Editing a minibinder against bacterial translation initiation factor 1

Target, translation initiation factor 1: MSKNKSKNREGVVYSTDPDFSYEEDKENEVETSPPAQQKLIISLDKKGRAGKVVTLITGFVGTEEDIEGLCKKLKNKCGTGGSTKDGEILIQGDFREKIMALLAAEGYKVKKSGG

Starting binder, 66 residues: SMLTLKQLDILEKIHIKYLTDEQDDKVWKAYFDETEDVESDEEYMRIANRIFKRYGRIPPDNILNQ

The predicted pose of the binder on its target:
Amino acid sequence: MSKNKSKNREGVVYSTDPDFSYEEDKENEVETSPPAQQKLIISLDKKGRAGKVVTLITGFVGTEEDIEGLCKKLKNKCGTGGSTKDGEILIQGDFREKIMALLAAEGYKVKKSGG
Amino acid sequence: SMLTLKQLDILEKIHIKYLTDEQDDKVWKAYFDETEDVESDEEYMRIANRIFKRYGRIPPDNILNQ
Repeated sequence: MSKNKSKNREGVVYSTDPDFSYEEDKENEVETSPPAQQKLIISLDKKGRAGKVVTLITGFVGTEEDIEGLCKKLKNKCGTGGSTKDGEILIQGDFREKIMALLAAEGYKVKKSGG
Repeated sequence: SMLTLKQLDILEKIHIKYLTDEQDDKVWKAYFDETEDVESDEEYMRIANRIFKRYGRIPPDNILNQ
């Protein structure tokens, strides 16, 4: 008496039309605006993280590549960590004043916000 | 020959793994995501240590001293 093994295999018929409209959404990526046309808002995020604060930069208009490049520049200049999330830049710590100066020097219009 | 406190600190840092820019971005993305809603100091430190240790690192001092 032999063991029966069933094969659970999803047969994907890939020769059919995979060209659906979702590829068009990738073509709608926003081009990066020049700094002088961008108004960035710098705020402090105090919520969560056991009270450890994060400097938040919002309002950037551009590609993911370019916001990631700006984030890398800012975190390196501040000597801290950071990343992007949902089109925003997060920098660990309270670096609002330094980041305002850095962004203004690059030609961005910058404003501090309480919230 | 005695080692200074600074030399001991350097020896400890020898165990810190070098990260590429891509790996550094990944560790900080995970950090921000997994600590976002954490209120407890103990749970925060547990999560932060786990994330950075995944990459052969420890959390930077500026996280600990805020």

The site centered on the target's strand residues Val54, Gly82, Ser83, Leu90 and Gln92. Around them lay loops bearing Arg49, Ala50, Lys52, Thr80 and Gly81, with Lys72 and Lys75 on a helix and Lys85 on a strand. The three-helix binder met this lysine-rich surface mainly through its second helix. Nothing was measured in the lab: all structures and effects were computed predictions. Every edit was made in the binder and compared with the parent sequence, the best design up to that point.

Tryptophan 28 to leucine, glutamate 36 to tyrosine and isoleucine 63 to glutamate were together predicted to be strongly deleterious. No reliable complex emerged. In the parent, Trp28 had covered the target's Gly81, Gly82 and Gln92, Glu36 had formed a salt bridge with its Lys85, and Ile63 had touched its Gln92. Any of the edits could have been responsible.

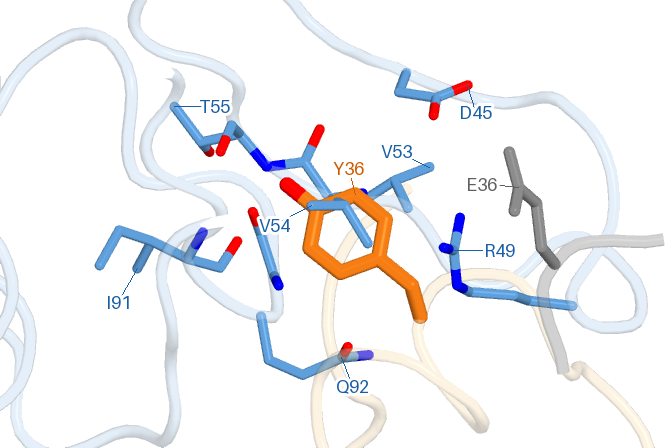
Glutamate 36 to tyrosine, overlaid on the parent pose near target Arg49, Val54 and Gln92, with the old side chain gray, the new one orange and target residues blue. These views use one predicted model apiece and draw its polar contacts as dashes; a bond that most other predictions lack is treated as absent in the text.

Threonine 35 to isoleucine was computed to be unfavorable. Thr35, in the second helix, had hydrogen bonded to the target's Arg49 through both side chain and backbone. Isoleucine kept only the packing, and although binder Glu36 picked up a backbone bond to that arginine, the missing hydroxyl probably mattered.

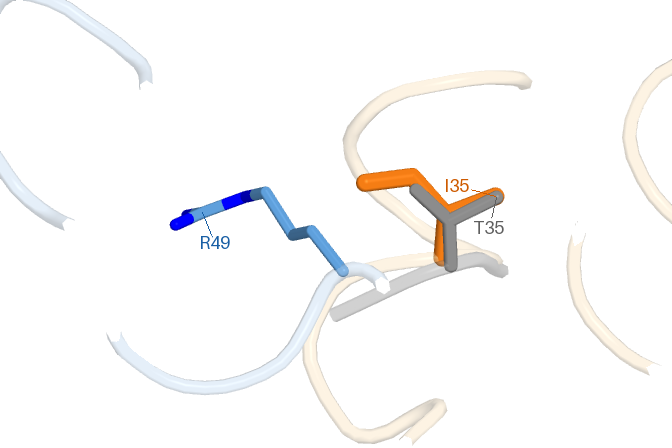
Threonine 35 to isoleucine, beside target Arg49.

A variant with tyrosine 31 to isoleucine and leucine 64 to tyrosine was predicted to be neutral and was not kept. Ile31 gave up the tyrosine's packing and hydrogen bond with target Gln92, while Tyr64 only grazed target Lys52. Tyr31 thus seemed dispensable here, unless the other edit compensated.

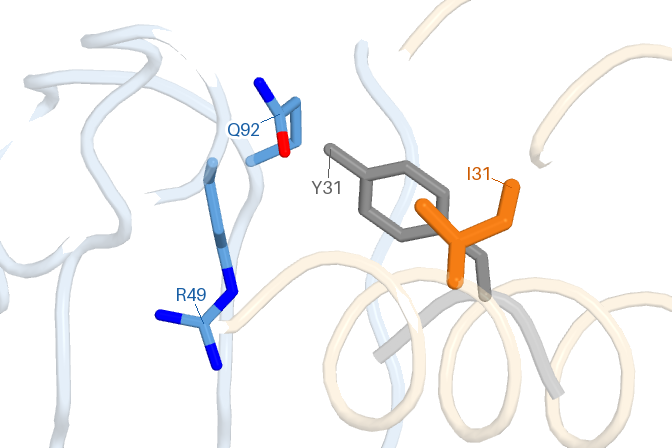
Tyrosine 31 to isoleucine, with target Arg49 and Gln92.

Combining phenylalanine 32 to tyrosine, glutamate 36 to tryptophan and glutamine 66 to glutamate was computed to be highly unfavorable. The binder could not be placed with confidence. Phe32 had rested on the target's Val54, Gly82, Ser83, Leu90 and Gln92, where an added hydroxyl might fit poorly. However, the variant also removed the acid facing target Lys85 and altered the terminal residue touching target Lys52.

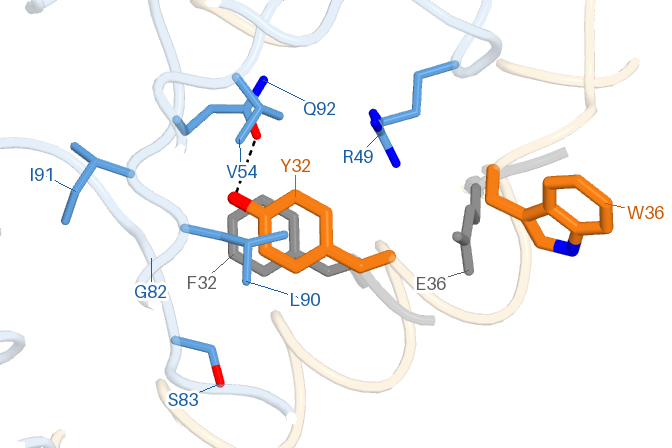
Phenylalanine 32 to tyrosine and glutamate 36 to tryptophan, near target Arg49, Val54 and Leu90.

Phenylalanine 32 to methionine, valine 38 to phenylalanine and tyrosine 44 to methionine were predicted to be strongly deleterious as a set. Again there was no dependable pose. Besides the central ring, the edits changed both Val38, whose backbone had bonded to target Arg49 and Ala50, and Tyr44, which had leaned on that same loop from the third helix.

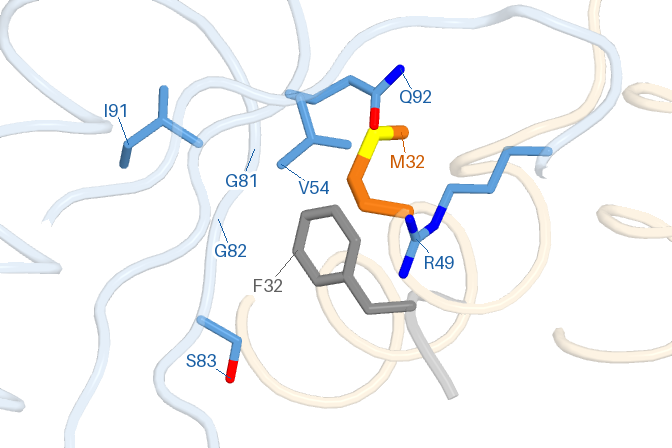
Phenylalanine 32 to methionine, overlaid on the parent pose among target Val54, Gly82 and Gln92.

On its own, phenylalanine 32 to leucine was computed to be unfavorable. Leucine still reached the target's Gly82 and Leu90 and leaned on Arg49, but lost Val54, Ser83 and Gln92. A smaller, branched side chain apparently covered this patch less well than a flat ring.

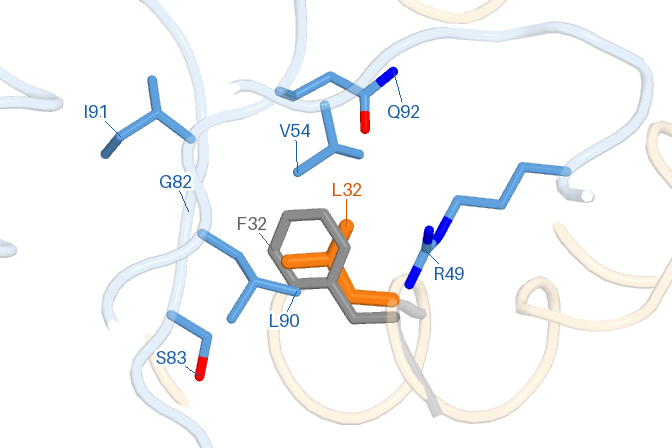
Phenylalanine 32 to leucine, with target Val54, Gly82, Leu90 and Gln92.

The single edit valine 38 to tryptophan was predicted to be severely deleterious. It left the docking unresolved. Because this loop residue had bonded to target Arg49 and Ala50 through its backbone, a bulky indole may have prevented the close approach or reshaped the loop.

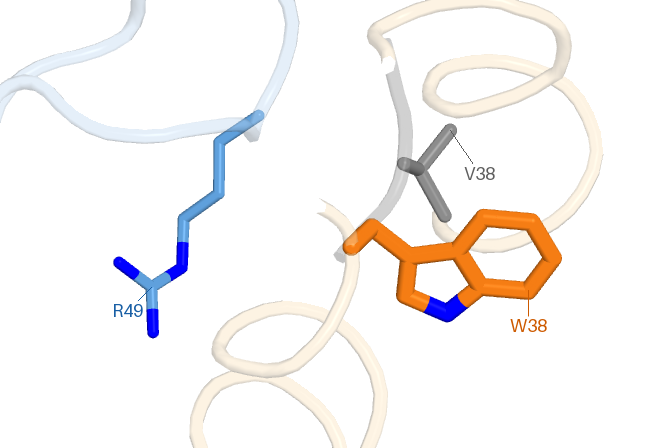
Valine 38 to tryptophan, beside target Arg49.

For phenylalanine 32 to tryptophan, the computed effect was highly unfavorable. No credible binding mode remained. Taken with the leucine result, this suggested that the patch around target Val54 and Leu90 selected for size and shape as well as hydrophobicity.

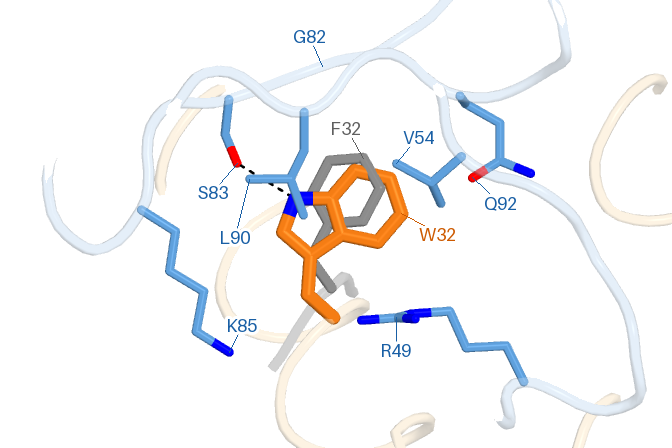
Phenylalanine 32 to tryptophan, with target Val54, Ser83, Leu90 and Gln92.

Tyrosine 31 to aspartate, valine 38 to glutamine and tyrosine 44 to glutamine were jointly predicted to be strongly deleterious. The complex became too uncertain to interpret. Smaller polar groups had replaced the rings lying against target Gln92 and the Arg49 loop, but their effects could not be separated from the edit at binder position 38.

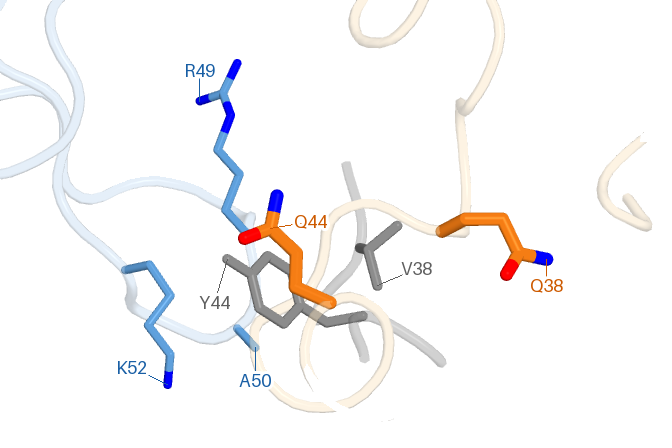
Tyrosine 44 and valine 38 each to glutamine, overlaid on the parent pose by target Arg49, Ala50 and Lys52.

Valine 27 to leucine was predicted to be beneficial, and this variant became the parent sequence. Neither residue made a lasting contact with the target, so the interface did not explain the gain. Leucine generally suits helices better than valine and may have steadied the second helix.

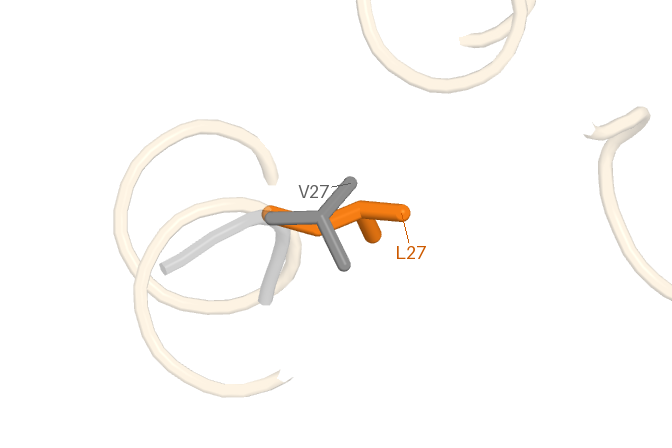
Valine 27 to leucine, with no target residue near enough to draw.

A variant carrying leucine 5 to glutamate, aspartate 24 to asparagine and isoleucine 63 to leucine was computed to be unfavorable. Binder position 5 stayed clear of the target, and Leu63 preserved the contact with target Gln92. The clearest change was that uncharged Asn24 lost the salt bridge to target Lys75, a plausible but unisolated cause.

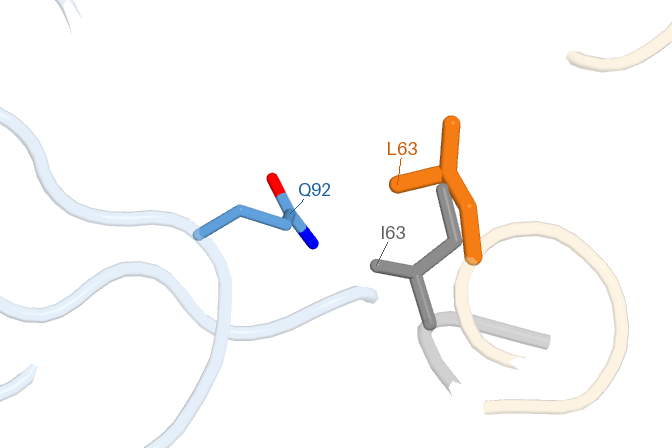
Isoleucine 63 to leucine, beside target Gln92.

Histidine 15 to leucine, glutamate 36 to aspartate and proline 60 to leucine were together predicted to be beneficial, and all passed into the parent sequence. Asp36 kept the salt bridge to target Lys85 but no longer lay against Arg49. Neither leucine engaged the target, yet the first helix gained contacts: binder Asp9 with target Lys52, Glu12 with target Gln92, and Ile16 with target Thr80. The helices may have settled differently, though no single edit could be credited.

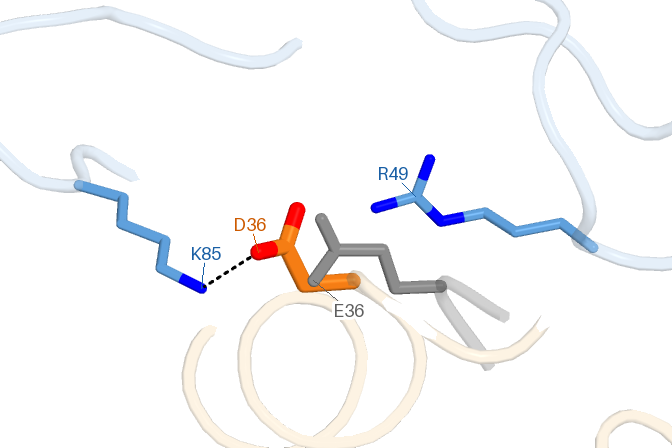
Glutamate 36 to aspartate, with target Arg49 and Lys85.

Glutamate 12 to glutamine, valine 38 to arginine and aspartate 41 to leucine were computed to be highly unfavorable in combination. No trustworthy pose was found. Glu12 had paired with target Lys52 and bonded to Gln92, and Asp41 had touched target Ala50. Removing acids while adding an arginine near target Arg49 probably suited this basic surface poorly.

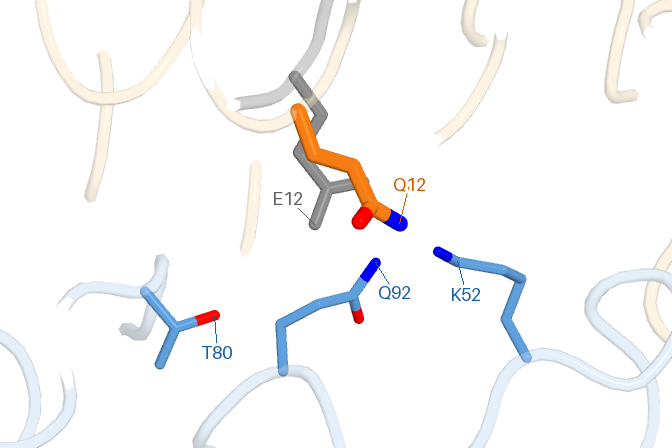
Glutamate 12 to glutamine, overlaid on the parent pose with target Lys52, Thr80 and Gln92.

With aspartate 9 to leucine, aspartate 24 to asparagine and phenylalanine 32 to valine, the predicted effect was strongly deleterious. The salt bridges from the edited acids to target Lys52 and Lys75 disappeared. Val32 touched the target's Ser83, Lys85 and Leu90 but left Val54, Gly82 and Gln92, and binder Asp36 ended up near the like-charged target Asp86. Charge pairing and central packing had both suffered.

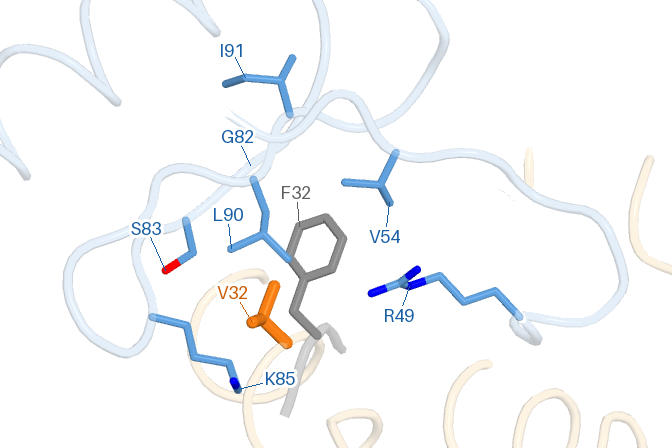
Phenylalanine 32 to valine, with target Val54, Ser83, Lys85 and Leu90.

Pairing glutamate 12 to methionine with tyrosine 44 to proline was computed to be highly unfavorable. The binder's position could not be established. Methionine could not form a salt bridge with target Lys52, while proline removed the ring from the target's Arg49 loop and may have distorted the third helix.

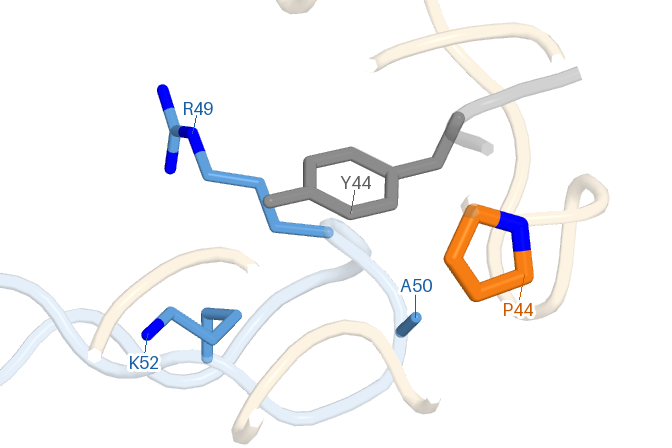
Tyrosine 44 to proline, overlaid on the parent pose near target Arg49, Ala50 and Lys52.

Aspartate 36 to glutamate with proline 59 to alanine was predicted to be beneficial, and both edits entered the parent sequence. The restored glutamate paired with target Lys85 just as aspartate had, and position 59 stayed off the interface, so the contacts offered no explanation. Replacing a proline may have helped the third helix, but that edit was not tested alone.

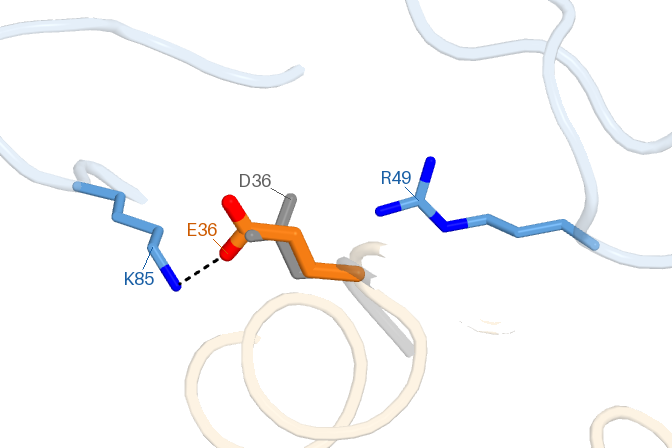
Aspartate 36 to glutamate, with target Arg49 and Lys85.

Lysine 29 to tryptophan, aspartate 41 to glutamate and tyrosine 44 to tryptophan were predicted to be neutral overall and were not carried forward. Trp44 kept the contacts with target Arg49 and Ala50 and added Lys52, while Trp29 and Glu41 only brushed the target. Binder Asp25 gained hydrogen bonds to target Ser83, but salt bridges to target Lys52 and Lys75 were lost. Gains and losses perhaps canceled.

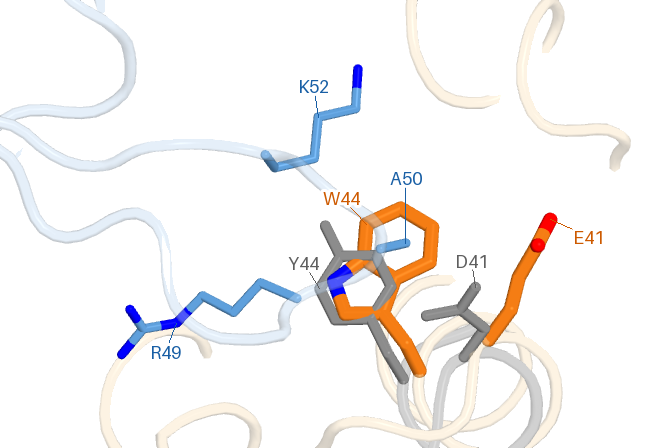
Tyrosine 44 to tryptophan and aspartate 41 to glutamate, by target Arg49, Ala50 and Lys52.

The variant with isoleucine 16 to histidine, aspartate 25 to glutamine and threonine 35 to glutamate was computed to be unfavorable. His16 touched target Gly79 instead of Thr80, and Gln25 lost the salt bridge to target Lys75. Glu35 formed a new one with target Arg49, but this did not rescue the combination, in which binder Phe32 also lost contact with target Gln92.

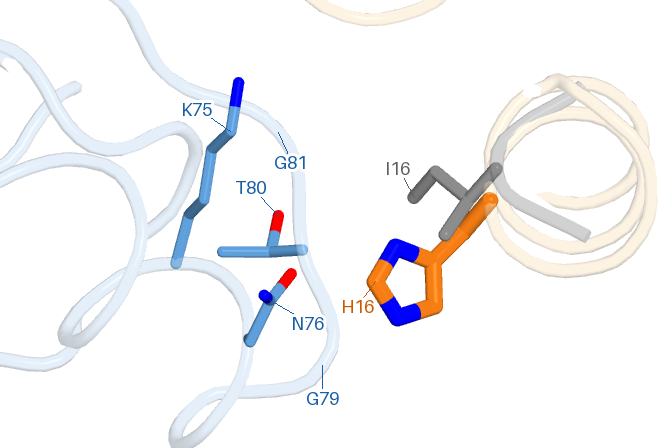
Isoleucine 16 to histidine, near target Lys75, Gly79 and Thr80.

Glutamate 12 to proline together with tryptophan 28 to arginine was predicted to be strongly deleterious. Arg28 still lay over the target's Gly81, Gly82 and Gln92 and even hydrogen bonded to the last, though binder Tyr31 lost its own bond there. Pro12 gave up the salt bridge to target Lys52. A disrupted first helix or added positive charge could each have contributed.

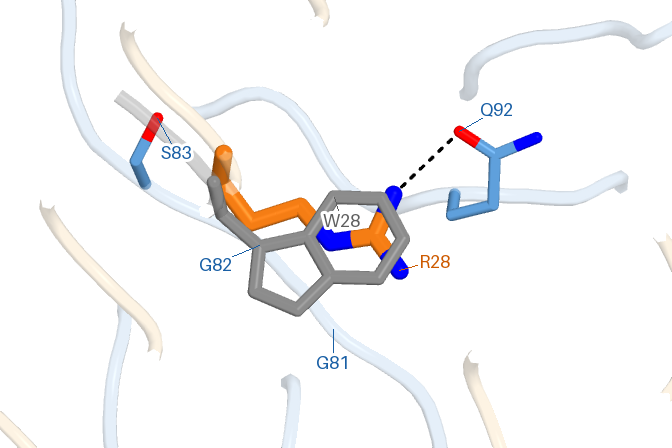
Tryptophan 28 to arginine, with target Gly81, Gly82, Ser83 and Gln92.

The best design carried histidine 15 to leucine, valine 27 to leucine, proline 59 to alanine and proline 60 to leucine. It was predicted to be far more favorable than the start and had a confidently modelled interface, although none of these residues held a steady contact with the target.

Final binder: SMLTLKQLDILEKILIKYLTDEQDDKLWKAYFDETEDVESDEEYMRIANRIFKRYGRIALDNILNQ

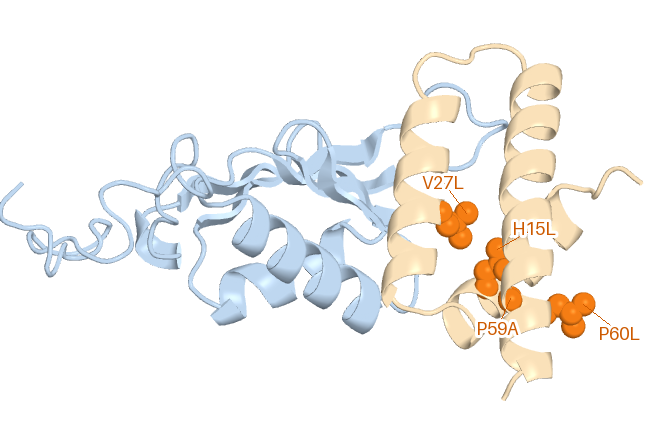
The final complex, with the target pale blue, the binder pale orange and side chains that differ from the start as orange spheres.

For this target, the predictions favored phenylalanine at binder position 32, over target Val54 and Leu90, and threonine at 35 for hydrogen bonding to target Arg49. They favored keeping the compact Val38 and, on evidence from combined edits only, Trp28 over the target's glycines and an aromatic ring at 44 against its Arg49 loop. The best design ringed this center with acids: Asp9 and Glu12 for target Lys52, Asp21 for target Lys72, Asp24 and Asp25 for target Lys75, and Asp33 and Glu36 for target Lys85. The predictions argued against resizing Phe32, adding bulk at 38 or putting isoleucine at 35, and less directly against removing those acids or inserting prolines into helices. Improvement came with keeping the central side chains and placing helix-friendly residues away from the contact surface.